The target was a Bacteroidota protein containing a type I restriction enzyme R protein N-terminal domain: MIPLNLPSFDIKLQGTREHPRIFDILRRRYISLTPEEWVRQSFIHYLIHHLGYPSTLLANEISLKVGQKTLRADSVLFNQSLQPRMIIEYKAPTIEITQKVFDQISAYNLLLHADYLIVSNGMKHYCCKMDYIGKKYLFLDHIPRYEEL

The starting binder was a 124-residue nanobody: QVQLVESGGSLVQPGGSLRLSCAASGRTLDIYVIGWFRQAPGKEREFVAAILWSASIANYADSAKGRFTLSRDNTKNTVYLQMNSLKPDDTAVYYCAALPLPSDVRPSENYQYWGQGTQVTVSS

Predicted structure:
């Protein structure tokens, strides 16, 4: 596994060198381990164990129907009213995260109306807060703790 | 275009358990959340619990936390409400309802599709 710019976590691994698998703590099953999946699972552990995010409000690989449209999201945090609050997208550690990535994710977030967008490749982590009145997004200097949301 | 049918209501003793089912049919792709409400005689319909149609993300009223659990079976278009440690205060007609768009899950007026209800009676 490639070391990430995240704390170490006790992540369950299984399978062979040729077909490695990783435990998804949200879906509670083993799935194929890829560089992007390594980032997702490491980041989800970080949110839960270091930043206080409740695992019962997080979902991985979710399709959400909004009106007649369907959106597939890598991870979503919901509020207690089951509305999307944060959308998280992952990239493999070798993939550069650019401003264009955020322009694209914020445009399609008009369907979900989430307050926060995160993109991470495990080495760099970016978070912005949506300003729907000003039709823009504001980068934060850190990934917020759950209580700051 | 969404039809909901509850089942599983019955008479149970205090401390007992019961599993309610909410089977959805029709345009189930138009469902965002399935909610459960209950109404005792002479009282307003009250929120019990709600679950996302597409994921196991749920919200519970304080009276249900720790005793009731929502789950879903994607293959059967069905949501289950497992009710444990039942009390006489849980006696009510239980309704499932569908919320087609993201909004607050607790107000009953936000739900557009309703089942006919199933009676749960917990003897005192």
């Amino acid at each position: 596994m490639i070391p990430l710019n995240l704390p170490s976590f006790d992540i369950k691994l299984q399978g062979t060198r040729e077909h490695p698998r990783i435990f998804d703590i949200l879906r509670r099953r083993y799935i194929s381990l890829t560089p992007e999946e390594w980032v997702r699972q490491s980041f989800i552990h970080y949110l839960i164990h270091h930043l206080g995010y409740p695992s019962t409000l997080l979902a991985n690989e979710i399709s959400l129907k909004v009106g007649q449209k369907t959106l597939r999201a890598d991870s979503v945090l919901f509020n207690q009213s089951l509305q999307p609050r944060m959308i998280i997208e992952y990239k493999a550690p070798t993939i550069e995260i650019t401003q264009k990535v955020f322009d694209q994710i914020s445009a399609y977030n008009l369907l979900l109306h989430a307050d926060y967008l995160i993109v991470s490749n495990g080495m760099k982590h970016y978070c912005c807060k949506m300003d729907y009145i000003g039709k823009k997004y504001l980068f934060l200097d850190h990934i917020p703790r759950y209580e700051e949301l | 275009q969404v039809q909901l049918v509850e089942s599983g209501g019955s008479l149970v003793q205090p401390g007992g358990s019961l599993r309610l089912s909410c089977a959805a049919s029709g345009r189930t792709l138009d469902i965002y959340v399935i909610g459960w409400f209950r109404q005792a005689p002479g009282k307003e319909r009250e929120f019990v619990a709600a679950i996302l149609w597409s994921a196991s993300i749920a919200n519970y009223a304080d009276s249900a936390k720790g005793r009731f659990t929502l789950s879903r079976d994607n293959t059967k278009n069905t949501v289950y409400l497992q009710m444990n440690s039942l009390k006489p205060d849980d006696t009510a007609v239980y309704y499932c309802a569908a919320l087609p768009l993201p909004s607050d899950v607790r107000p009953s007026e936000n739900y557009q599709y309703w089942g006919q209800g199933t009676q749960v009676t917990v003897s005192s």

The site comprised two stretches of target strand and loop, T56 to G67 and F78 to P84, with helical L112 nearby. Initially, the binder's CDR1 reached target K65 and L82, CDR2 lay across a hydrophobic patch around target F78, and CDR3 met target V66, S81 and L82. Numbering is sequential along each chain, not by antibody convention. All structures and binding changes were computed, not measured.

## Variant 1: A50→V/S103→Y

In CDR2, A50 grazed target L82; in CDR3, S103 brushed target S81 and Q83. The predicted interaction suffered badly relative to the starting design. No reliable pose emerged; either larger side chain may have crowded this target loop.

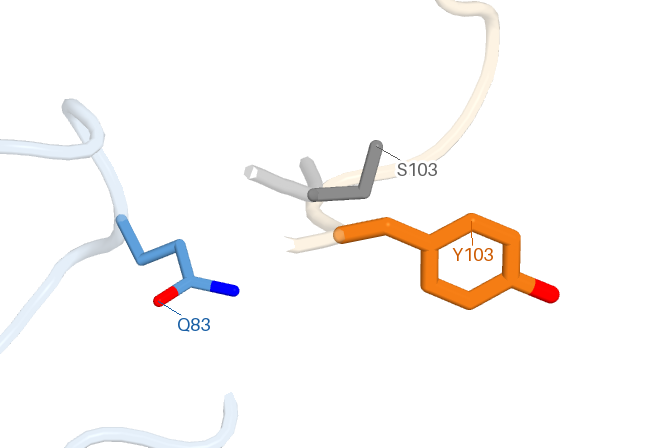
S103→Y beside target Q83, with the old side chain gray, the new one orange and target residues blue. Dashes in these pictures mark polar contacts in a single prediction; the text counts only contacts that most of the models share.

## Variant 2: S103→K/D104→N

Both original CDR3 residues made only glancing contact with target S81 and Q83. The mutant was predicted to bind far more avidly and became the incumbent, the best design so far.

K103 stayed peripheral, but N104 packed against target S81. Binder V105 gained a backbone hydrogen bond with that serine and P102 reached target P84, while A55 left target I62. The more positive loop apparently seated better, though neither swap could be credited alone.

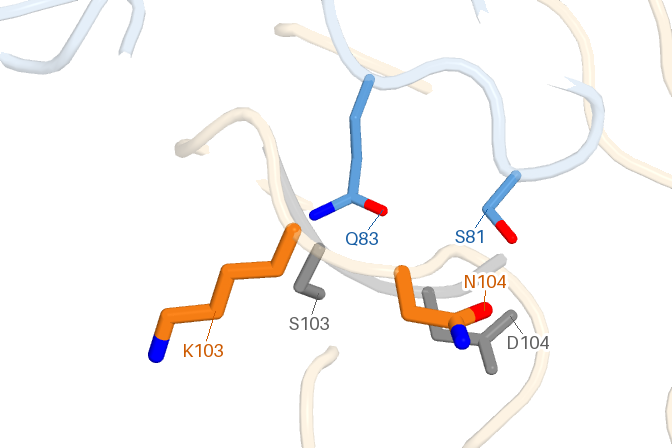
S103→K/D104→N beside target S81 and Q83.

## Variant 3: D30→H/L52→F

D30 in CDR1 now skimmed target K65 and G67, while L52 in CDR2 rested on target F78. The computed outcome was a heavy loss against the incumbent, with no dependable pose. A rigid ring may have fitted poorly at 52, but the removed acid could also have mattered.

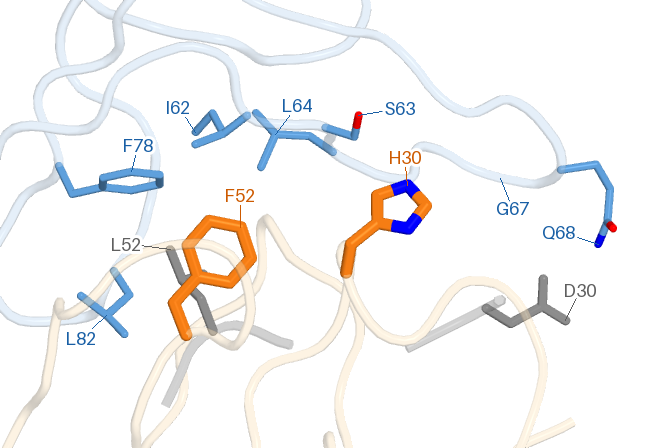
D30→H/L52→F near target I62, G67, F78 and L82.

## Variant 4: I31→L/I57→T

I31 in CDR1 had no consistent partner, whereas I57 in CDR2 covered target L57, A59 and F78. Predicted affinity fell sharply, and the binder could not be placed with confidence. Either swap might have been responsible, even that at 31, through a change in loop shape.

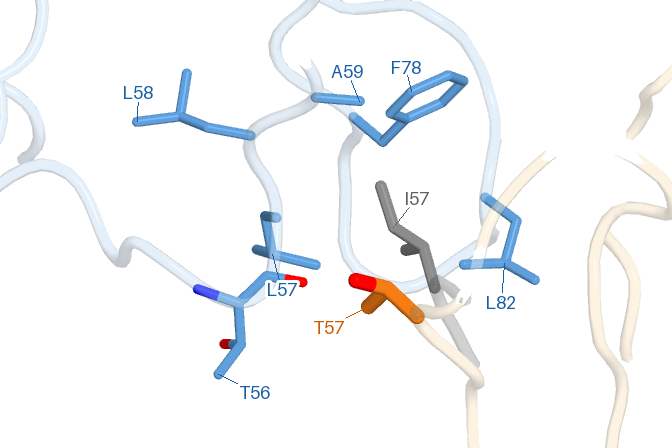
I57→T, overlaid on the earlier pose, near target L57, A59 and F78.

## Variant 5: Y32→T/L101→F

Y32 in CDR1 lay against target L64 and hydrogen-bonded to the target L82 backbone; L101 in CDR3 leaned on target V66. The modelled interaction suffered severely, leaving the pose uncertain. Threonine was probably too short to bridge both target stretches, and phenylalanine may have added crowding.

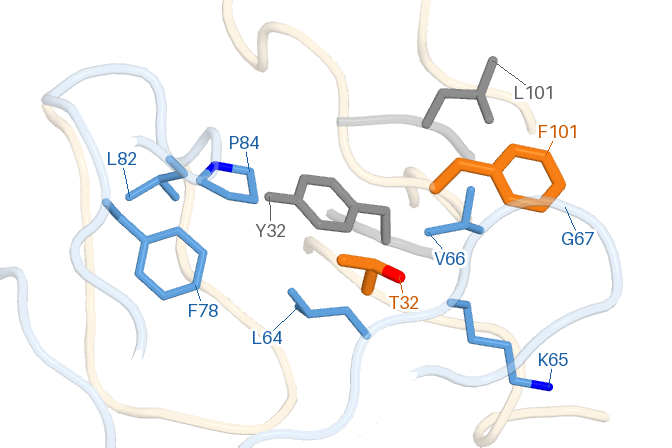
Y32→T/L101→F near target L64, V66 and L82.

## Variant 6: N59→I

N59 in CDR2 hydrogen-bonded to target Q80, including its backbone, and touched target L82. The mutant was expected to bind more avidly, and it replaced the incumbent.

I59 packed along target Q80, S81 and L82. Binder R106 picked up a hydrogen bond to the Q80 backbone, though P102 lost target P84. Isoleucine likely covered the loop's nonpolar surface better while arginine took over the polar role.

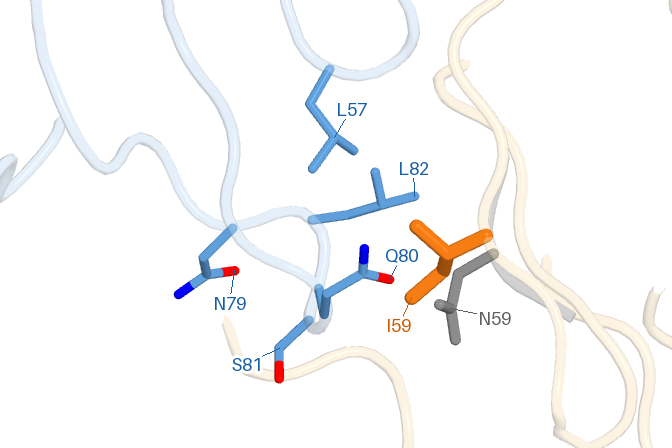
N59→I against target Q80, S81 and L82.

## Variant 7: D30→Y/I59→W

D30 lay at the fringe, by target K65 and G67, and I59 sat against target Q80 to L82. The predicted result was a large loss, without a credible pose. Tryptophan may have overfilled the space at 59, although the tyrosine's part was unresolved.

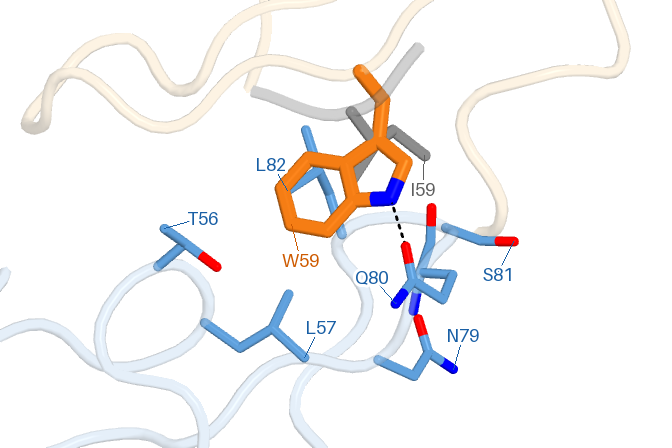
I59→W beside target Q80, S81 and L82.

## Variant 8: L29→F

L29 in CDR1 only just reached target K65. Computed affinity was essentially maintained, and the incumbent stayed. The new ring packed against that lysine, but such an edge contact presumably added little.

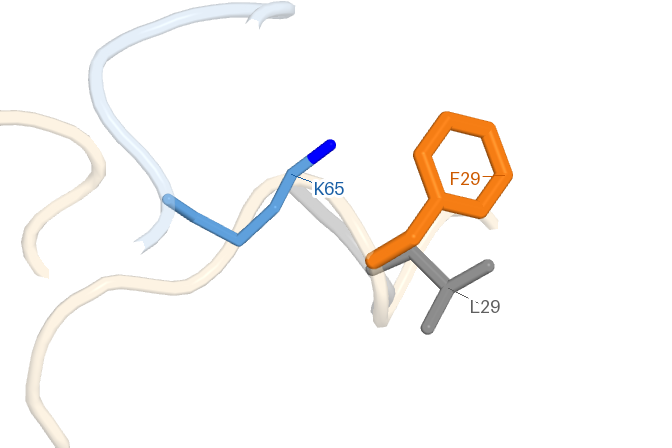
L29→F beside target K65.

## Variant 9: N104→G

N104 both packed against target S81 and hydrogen-bonded to it. The predicted interaction suffered.

Glycine merely grazed target S81 and Q83. The hydrogen bonds from binder V105 to target S81 and R106 to target Q80 disappeared, as did L101's contact with target V66. Asparagine therefore seemed to brace CDR3, which flexible glycine could not do.

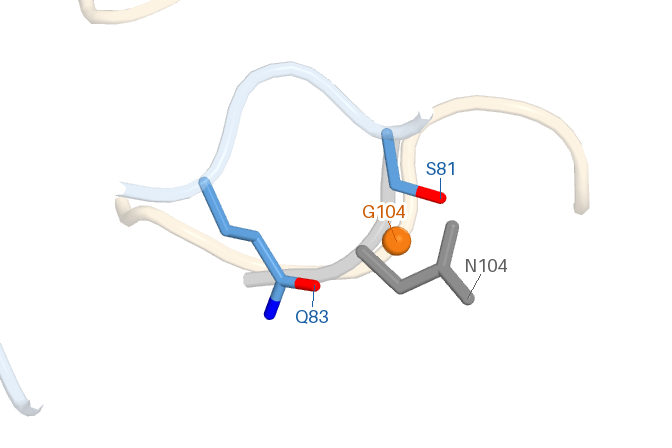
N104→G beside target S81 and Q83.

## Variant 10: I57→N

I57 covered target L57, A59 and F78. The mutant was expected to bind about as well as the incumbent, and was not kept.

N57 hydrogen-bonded to the backbone of target T56 and L58. Binder P102 regained target P84, and D30 formed a salt bridge with target K65, though positively charged R27 also approached that lysine. Polar bonds apparently offset the lost packing, so losing isoleucine was not in itself enough to explain variant 4.

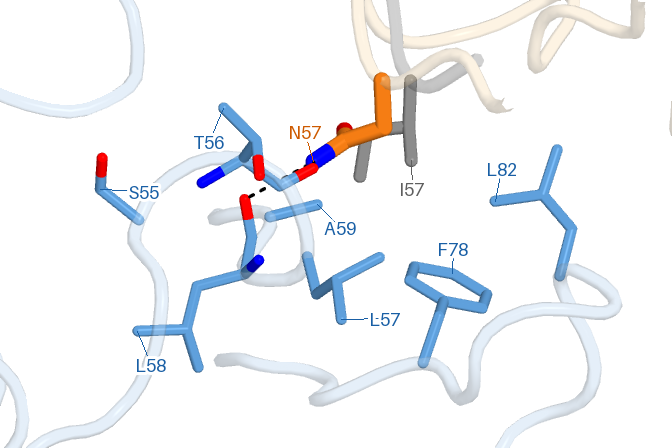
I57→N near target T56, L57, L58, A59 and F78.

## Variant 11: L101→I/P102→I

Both original CDR3 residues rested on target V66. The computed outcome was a gain, making this the incumbent.

I101 packed on target K65 and G67. I102 reached target L64, K65, V66 and P84 and made a backbone hydrogen bond with K65. Unlike proline, isoleucine has a backbone NH and favors extended conformations, which plausibly suited this strand edge. The swaps were not tested separately.

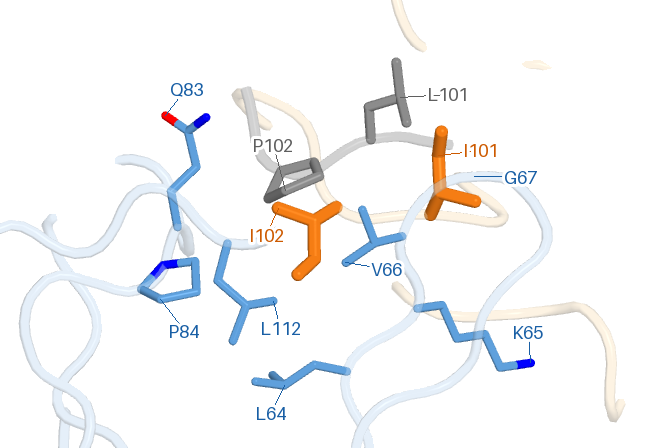
L101→I/P102→I against target L64, K65, V66, G67 and P84.

## Variant 12: L52→Y/K103→Y

L52 sat on target F78 and L82, while K103 brushed target S81 and Q83. Predicted affinity dropped steeply, and no convincing pose remained. Aromatics at these positions had also featured in variants 1 and 3, hinting at limited room, but always alongside another swap.

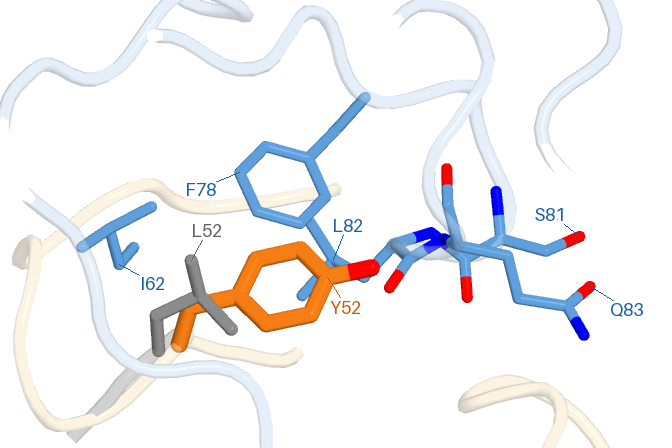
L52→Y, overlaid on the earlier pose, near target I62, F78 and L82.

## Variant 13: I59→Y/I102→E

I59 lined target Q80 to L82; I102 held target L64 to V66 and P84. The modelled interaction suffered greatly, with no trustworthy pose. Burying glutamate among nonpolar groups would be costly, and tyrosine may have been too bulky at 59.

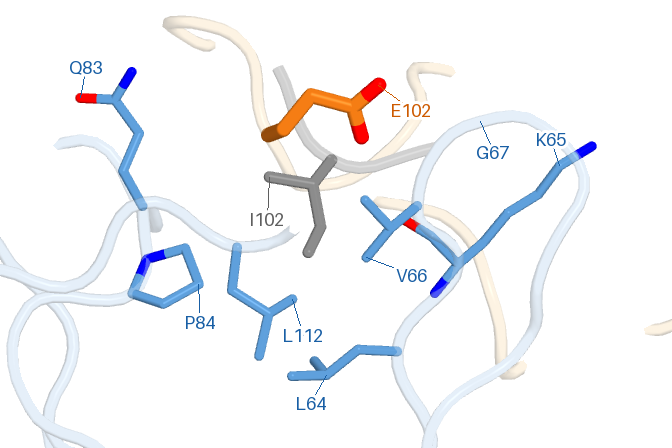
I102→E near target L64, K65, V66 and P84.

## Variant 14: D30→E/L52→H

D30 scarcely met target K65, and L52 packed on target F78 and L82. The mutant was predicted to bind less avidly than the incumbent.

E30 remained marginal. H52 packed on target I62 and hydrogen-bonded to the target S63 backbone instead. Giving up leucine's hydrophobic partners seemed the likelier cost.

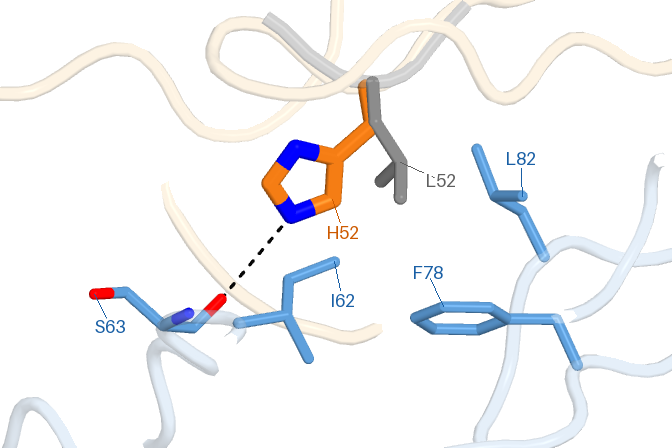
L52→H near target I62, S63, F78 and L82.

## Variant 15: I59→N

This swap restored the original residue where I59 contacted target Q80, S81 and L82. The computed outcome was a large loss.

N59 recovered its hydrogen bonds to target Q80 and touched target L82, and binder I102 reached target Q83. However, N104's hydrogen bond to target S81 and R106's to target Q80 vanished. Isoleucine thus appeared to support the neighboring CDR3 contacts as well as its own.

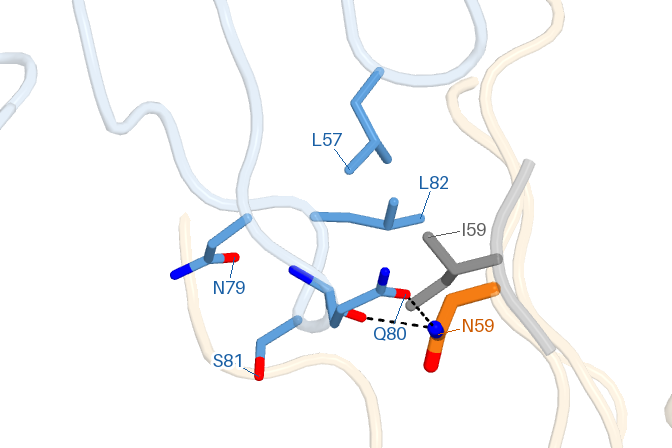
I59→N against target Q80, S81 and L82.

## Variant 16: D30→E/Y32→D

D30 skimmed target K65, and Y32 lay across target L64 and K65. Predicted affinity decreased.

E30 again added no firm contact. D32 packed on target K65 and hydrogen-bonded to its backbone, but lost L64, probably a poor trade for the aromatic surface. Neither acid formed a salt bridge.

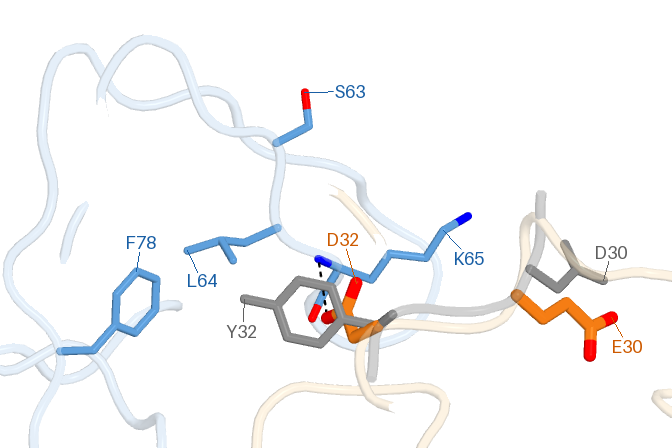
D30→E/Y32→D near target L64 and K65.

## Variant 17: Y32→F/V105→T

Y32 covered target L64 and K65. V105 in CDR3 packed on target S81 and L82, with a backbone hydrogen bond to S81. The predicted interaction suffered markedly, and the pose became unreliable. Threonine may have put an unwelcome hydroxyl against L82, or the tyrosine's hydroxyl mattered in ways its contacts did not reveal.

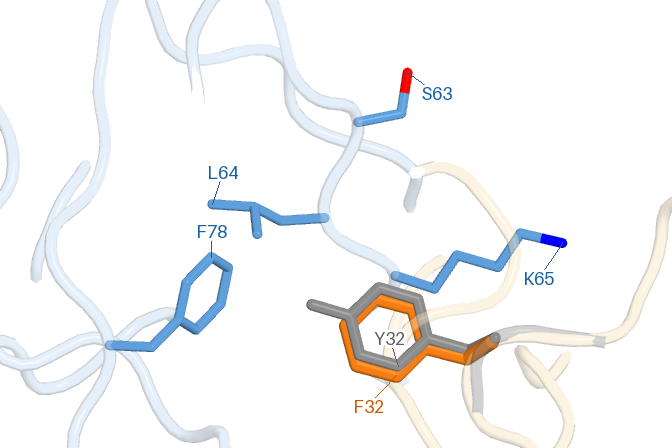
Y32→F, overlaid on the earlier pose, near target L64, K65 and F78.

## What the target wanted

The best design was variant 11, carrying N59→I/L101→I/P102→I/S103→K/D104→N: QVQLVESGGSLVQPGGSLRLSCAASGRTLDIYVIGWFRQAPGKEREFVAAILWSASIAIYADSAKGRFTLSRDNTKNTVYLQMNSLKPDDTAVYYCAALPIIKNVRPSENYQYWGQGTQVTVSS

Its modelled interface was confident, and it was predicted to bind far better than the starting nanobody.

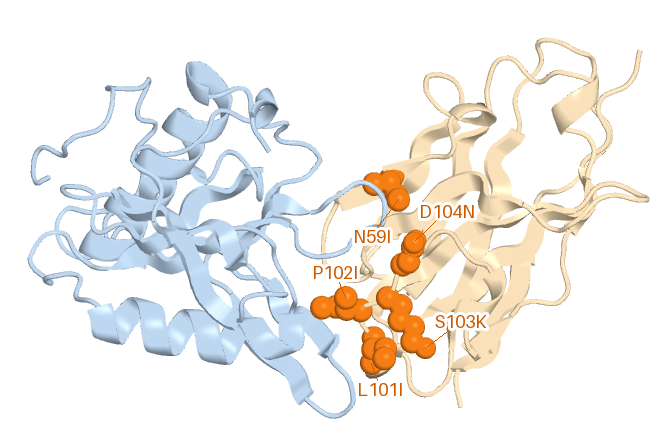
The final complex, with the target pale blue, the binder pale orange and side chains changed from the start as orange spheres.

The predictions favored medium-sized aliphatic side chains around the target's F78 to L82 stretch: binder L52 on F78 and L82, I59 along Q80 to L82, and V105 on S81 and L82. Binder N104 supplied a small polar anchor to target S81, reinforced by hydrogen bonds from the V105 backbone and R106. Single swaps gave the firmest support to I59 and N104.

Along target L64 to G67, the preferred arrangement was binder Y32 with I101 and I102, combining nonpolar packing with backbone hydrogen bonds from I102 and L29 to target K65. Binder position 29 also tolerated phenylalanine, and 57 accepted either isoleucine packing or asparagine hydrogen bonds.

The predictions argued against glycine at binder position 104 and asparagine at 59. More tentatively, since these came in pairs, they disfavored rings at 52, 59 and 103, small residues at 32, an acid at 102 and threonine at 105.